# Fitting a minibinder to Xenovulene A biosynthesis cluster protein asL2

How does a small protein grip a surface where greasy side chains lie among charged ones? The site on Xenovulene A biosynthesis cluster protein asL2, from Sordariomycetes, poses this problem. A helical stretch exposes phenylalanine, methionine and isoleucine between lysines and an arginine, so a binder must cover the nonpolar patches while leaving the charges water or a partner.

The target sequence, possibly one domain of the protein, is: MAAPSLESNWLVQIPNQSGSHVAQARKDSFAEHMSYNKTHIEAGRMVLAGPLVEALPQDGQPPVITGSIMVWKATAGEREMLDKWLSDNPFATSGVWDLTKMECTPFLCGVRKGL

The 67-residue starting minibinder is: GLKPITVPLLIQDDSQLRFWLLQLKDIGVPDDVLKKVKEEYEELKKKYPNKGDDEPFVIDATYYKEN

The predicted pose of the binder on its target:
Amino acid sequence: MAAPSLESNWLVQIPNQSGSHVAQARKDSFAEHMSYNKTHIEAGRMVLAGPLVEALPQDGQPPVITGSIMVWKATAGEREMLDKWLSDNPFATSGVWDLTKMECTPFLCGVRKGL
Amino acid sequence: GLKPITVPLLIQDDSQLRFWLLQLKDIGVPDDVLKKVKEEYEELKKKYPNKGDDEPFVIDATYYKEN
């Protein structure tokens, strides 16, 4: 059954920047990133989030993280606020994300099952 | 100086626990803190075995990092 979300879903994919600084920037900003995200999760705006990976990990192998993927609840009128919330994220301000390559795609949620 | 760092985790199931422990290890969180996070999750899951996907366990991983 589709939720009555009134056409407010955005699939957000943000690649990481290229460069040797990214791994350290990610480590240094990780706690702030998680605290920032918790605010949006508790507000009901960020409803799915996780890293993009180069390949699914095998047992015992750390994944190679290449970016972030998220689902946001924001109406079409809130798109500028969504852009601001993404640009204020510690991964954006610390140089982890490459916002110039960000993709935001509106979609309708036909099926949602817990992960 | 020694600075406390807190990483809030929202954990819905055992698979996410494994994911978060790997992420914390990658950023340098010490093993004793990883063990505490795992034990806290396991106690909460035992206490609330029917908690669903819409109500994640909230666990703070707190550790200290030298300058």

Every structure and outcome here is computed by a model, and none is measured. Each step makes one edit to the parent sequence, the best design so far, and is judged against it.

## Around the target's K38 and F30

Q: What does L10F, in the binder's first strand, do?

A: Predicted binding is stronger, and L10F enters the parent sequence. Leucine rests against the target's K38 and I41, and phenylalanine keeps both partners. The broader ring probably covers more of the isoleucine and of the lysine's hydrocarbon stem. The gain comes even though a salt bridge between binder K65 and target D28 disappears.

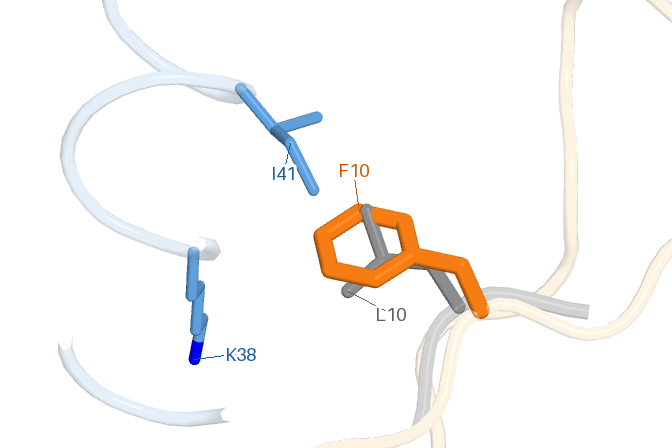
L10F beside target K38 and I41, with the old side chain in gray, the new one in orange and target residues in blue. Each close-up shows one of several predicted models, with close polar atoms joined by dashes; the text goes by what most predictions agree on, which may be fewer bonds.

Q: What happens when D54A removes a charge from a binder loop?

A: The modelled interface is about as good as before, and D54 stays. It forms a salt bridge with target R112 in the starting design, but in the current parent it only grazes G114. Alanine has no consistent contact, so little seems to be given up.

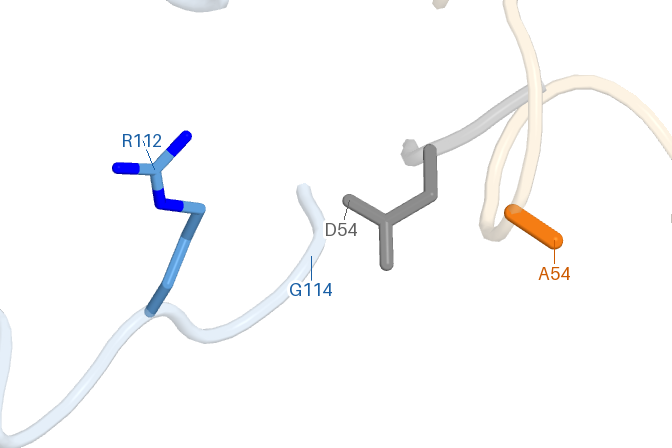
D54A with target R112 and G114.

Q: How does I27W fare in the binder's helix?

A: It is predicted to destabilize the complex greatly and is discarded. Both side chains lie against target K27 and F30, but the neighbors change. Binder F10 gains target M34, while binder W20 loses it and binder Q23 loses its hydrogen bond to target R26. The bulky indole may push the helix out of place.

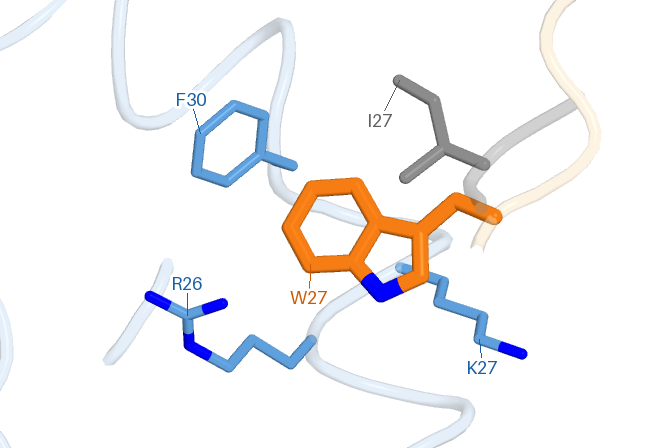
I27W with target R26, K27 and F30.

Q: What comes of D60E, in the binder's second strand?

A: Predicted binding is essentially unchanged, and the parent keeps D60. Glutamate carries the same charge one carbon farther out, yet like aspartate it only brushes target K38.

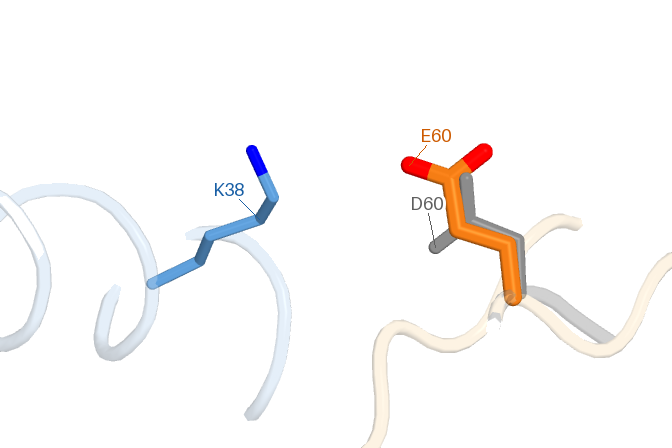
D60E near target K38.

## Facing the target's M34

Q: What is the effect of P8M, in the binder's first strand?

A: The design is far less likely to bind, by the model, and the edit is dropped. Proline nestles against target M34, S35 and K38, whereas the methionine variant cannot be placed reliably on the target. Proline's compact ring also restricts the backbone, and a long, flexible side chain may lose both the fit and the local shape.

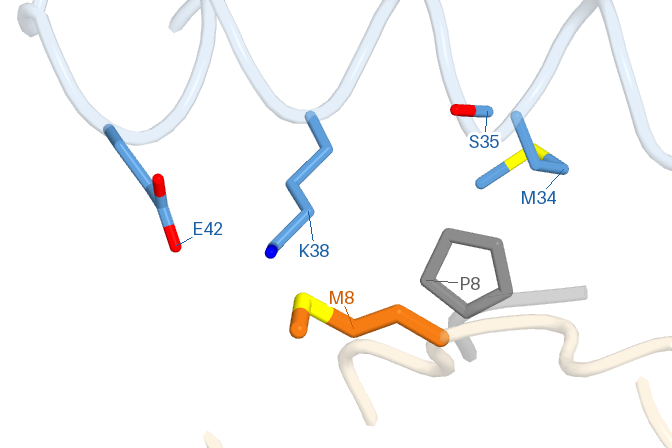
P8M with target M34, S35, K38 and E42.

Q: And V7R, one position earlier?

A: Predicted binding is much weaker, so V7 remains. Valine sits against target F30, A31 and M34, and with arginine the model finds no trustworthy arrangement of the complex. A long, charged side chain is presumably a poor match for this nonpolar patch, where it would have to shed water.

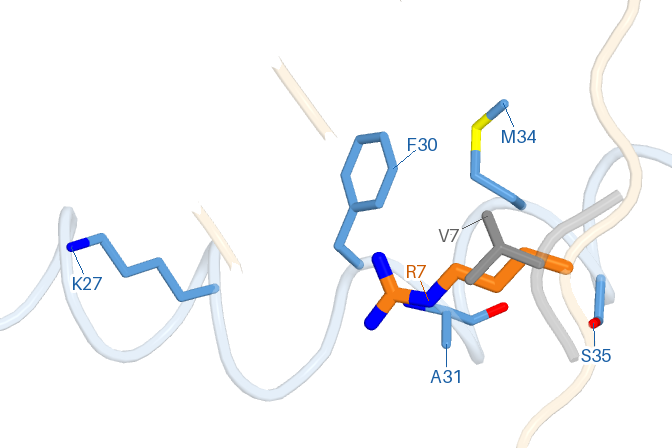
V7R, laid onto the earlier design's pose, with target K27, F30, A31, M34 and S35.

Q: How does W20Y, in the binder's helix, turn out?

A: The modelled interface improves, and W20Y joins L10F in the parent sequence. Tryptophan touches target F30 and M34, while tyrosine keeps only M34. Losing a contact does not explain a gain, though the smaller ring may let the helix settle more comfortably.

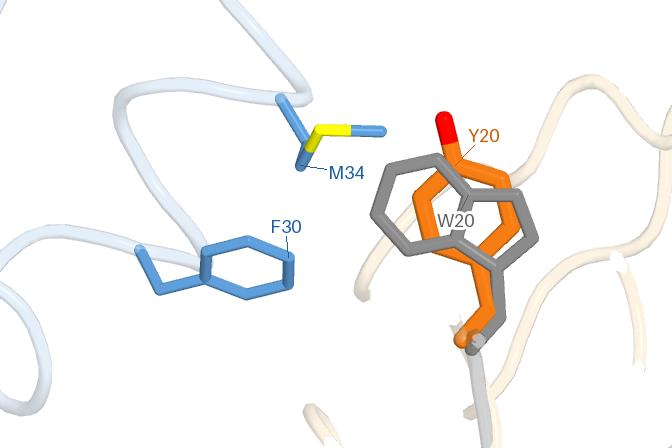
W20Y with target F30 and M34.

## The target's tail and the edges of the site

Q: What does D13V do in the loop after the binder's first strand?

A: It is predicted to stabilize the complex and is carried forward. Aspartate scarcely reaches L115, the last residue of the target chain shown, but valine packs against it. A nonpolar branch probably suits that leucine better than a carboxylate, which prefers to stay in water.

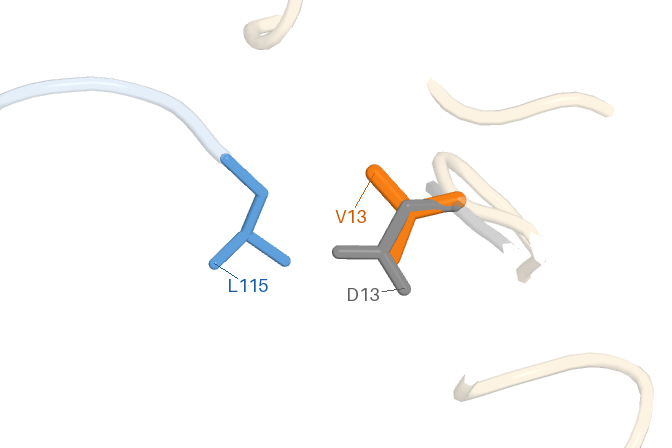
D13V beside target L115.

Q: What follows from I5V, early in the binder's first strand?

A: The design is about as likely to bind as its parent, by the model, and I5 stays. Either residue only skims target A31. Hydrogen bonds involving the backbone appear between binder T6 and target S35 and between binder D53 and target L115, without a clear benefit.

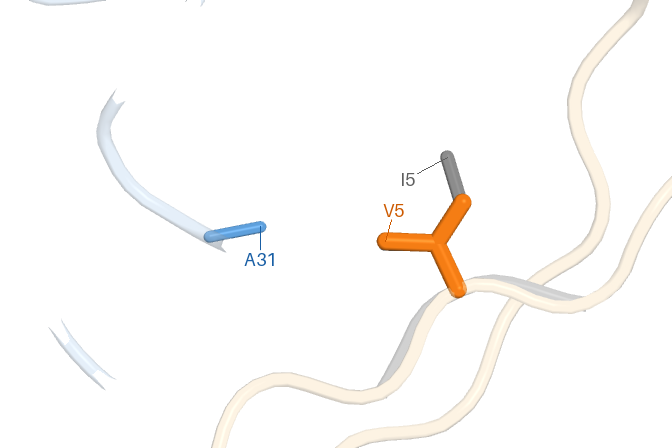
I5V near target A31.

Q: How does the binder's helix respond to F19I?

A: Predicted binding is weaker, and F19 is retained. Phenylalanine reaches target P51 and I65, while isoleucine makes no lasting contact. Both are hydrophobic, so the likely difference is the ring's reach and flat face.

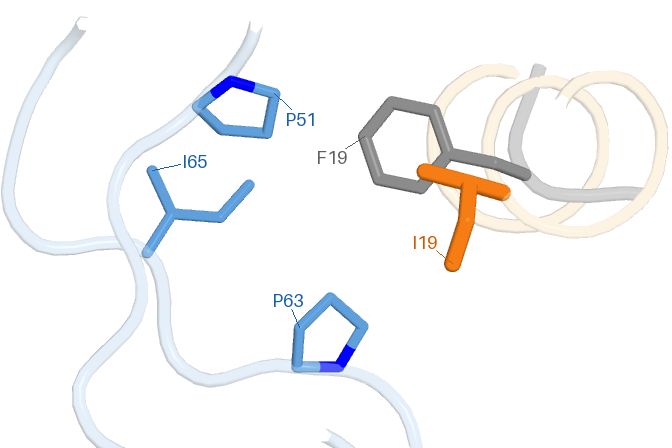
F19I with target P51, P63 and I65.

Q: What about D53T, in a binder loop?

A: The modelled interface neither improves nor deteriorates appreciably, so the edit is not kept. Aspartate lightly touches target G114 and L115. Threonine leans on L115, and the two backbones form a hydrogen bond. Contacts with a chain end may be worth little if that end is mobile.

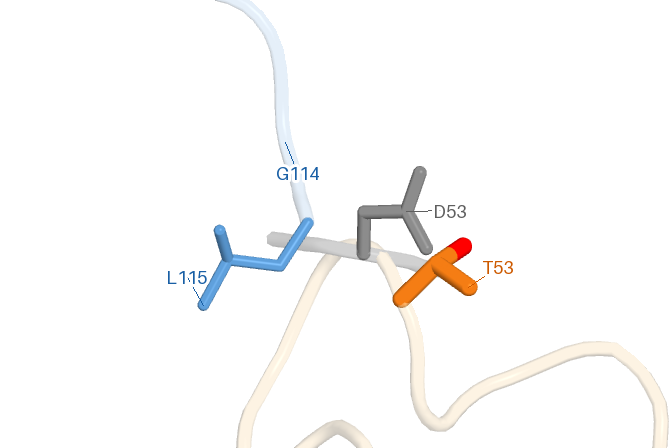
D53T with target G114 and L115.

## Along the target's helical face

Q: What does V7A do in the binder's first strand?

A: It is predicted to destabilize the complex and is set aside. Of valine's target partners, F30, A31 and M34, alanine holds only A31. Elsewhere, binder T6 gains a backbone hydrogen bond to target S35, binder Q16 meets target L115, and binder Y20 meets target F30. These apparently fail to make up for the underfilled patch.

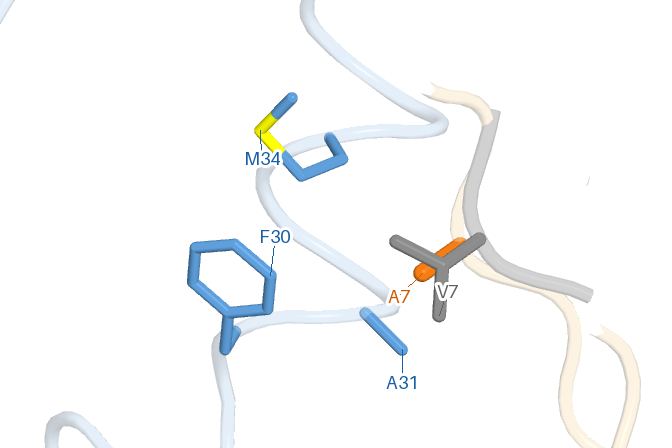
V7A with target F30, A31 and M34.

Q: How does I27W fare now that the parent carries Y20 and V13?

A: This time predicted binding is about the same, and I27 stays. Tryptophan again keeps target K27 and F30. Binder F19 trades target P51 and I65 for P63, and binder Y20 moves from target M34 to F30. The smaller residue at 20 may leave room for this rearrangement, although V13 is also new since the earlier attempt. An edit's cost can depend on the rest of the sequence.

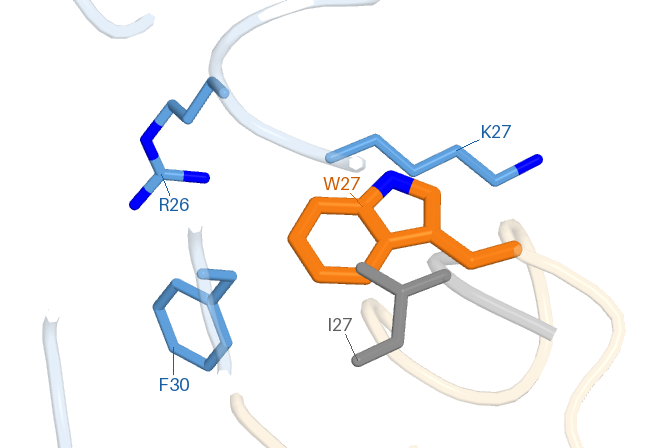
I27W in the newer parent, with target R26, K27 and F30.

Q: What happens with V7F?

A: The modelled interface deteriorates, and valine again remains. Phenylalanine keeps target F30, A31 and M34, and binder Y20 gains F30, so no lost contact explains the result. Taken with alanine and arginine, it suggests a space that suits a nonpolar side chain of about valine's size.

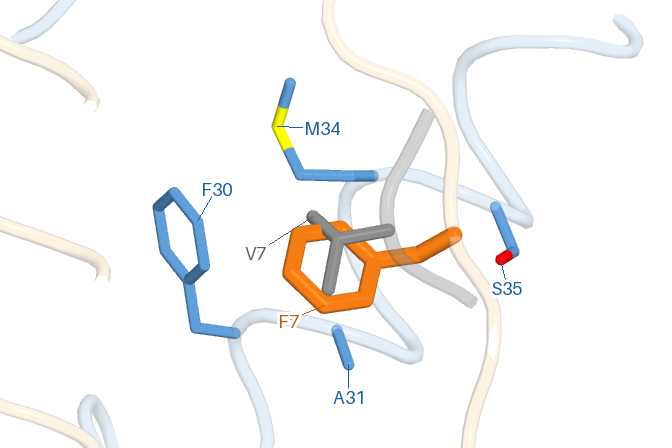
V7F with target F30, A31, M34 and S35.

Q: What does P8M do in the current parent?

A: Once more it is predicted to destabilize the complex severely, and it is rejected. Methionine can now be seen against target S35 and K38, but it lacks proline's contact with M34. Similar results in two backgrounds suggest that proline's shape or stiffness matters here.

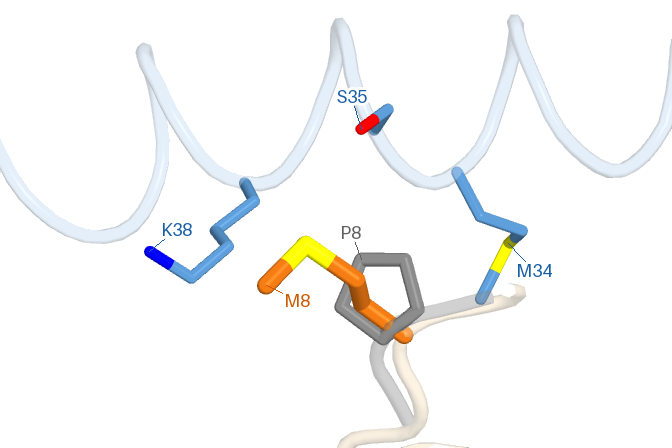
P8M in the newer parent, with target M34, S35 and K38.

## The rim near the target's M34 and L115

Q: How does L9M, in the binder's first strand, compare?

A: Predicted binding holds roughly steady, and L9 stays. Leucine and methionine are nonpolar and similar in size, and each makes only glancing contact with target M34.

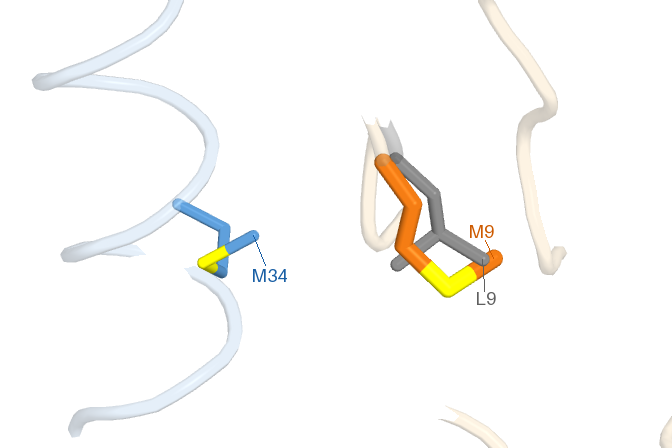
L9M near target M34.

Q: What does D53Y bring to its binder loop?

A: By the model, the design is no more or less likely to bind, and D53 is kept. Tyrosine, like aspartate, merely brushes target G114 and L115. With threonine also neutral, this position seems to have little influence.

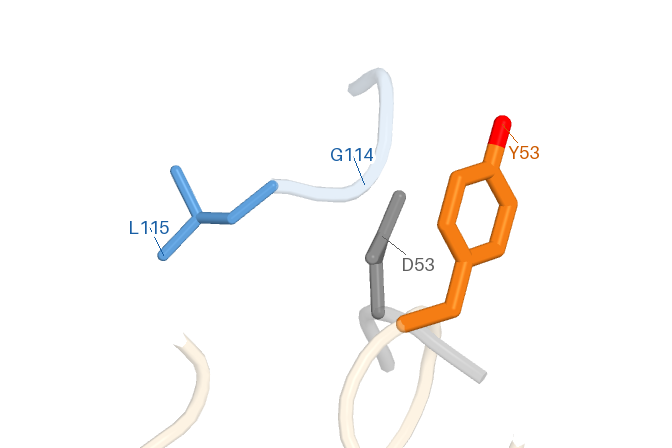
D53Y with target G114 and L115.

Q: And what is the result of L9Q?

A: The design is less likely to bind, by the model, so the edit is left out. Leucine's faint contact with target M34 vanishes. Binder Q16 gains target L115, while binder F19 loses target I65. Since methionine is tolerated and polar glutamine is not, position 9 may support the binder's own hydrophobic packing and so position its neighbors.

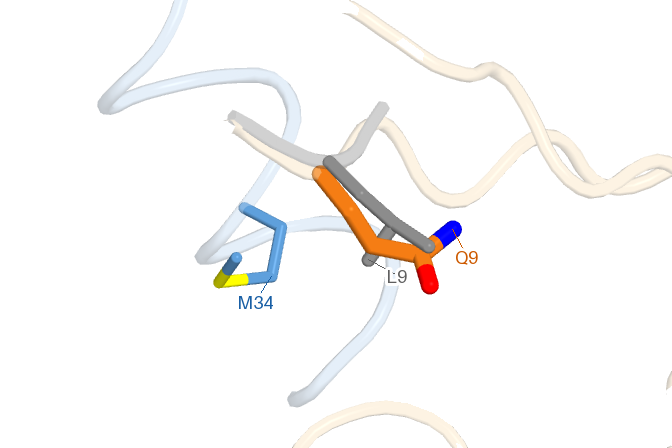
L9Q near target M34.

## The complex as a whole

The best design carries L10F, W20Y and D13V. Its predicted binding is far stronger than that of the starting design, and the model is confident in its interface.

Its sequence is: GLKPITVPLFIQVDSQLRFYLLQLKDIGVPDDVLKKVKEEYEELKKKYPNKGDDEPFVIDATYYKEN

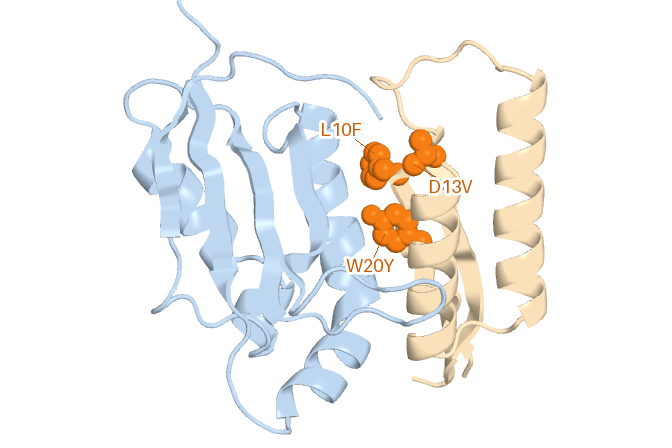
The whole final complex, with the target in pale blue, the binder in pale orange and side chains that differ from the start as orange spheres.

What does this target want? The predictions favor a closely fitted nonpolar strand along its helical face. Binder position 7 calls for a modest branched side chain, valine, against target F30, A31 and M34. Position 8 favors proline against M34, S35 and K38, and position 10 favors phenylalanine over leucine against K38 and I41. Position 9 does best when it stays hydrophobic, despite hardly meeting the target.

In the binder's helix, the predictions favor an aromatic ring at 19 to reach target P51 and I65, and tyrosine over tryptophan at 20 against M34. Isoleucine is the safer choice at 27, against K27 and F30. In the loop, valine at 13 covers target L115, which binder Q12 also touches. Binder Q23 hydrogen-bonds to target R26 and rests on F30, and binder D26 forms a salt bridge with target K27, though no step edits Q12, Q23 or D26.

The predictions argue against charge, added bulk or a much smaller residue at 7, methionine at 8, a polar residue at 9, loss of the ring at 19, and tryptophans at both 20 and 27. The edits tried at 5, 53, 54 and 60 make little predicted difference, even when they add contacts.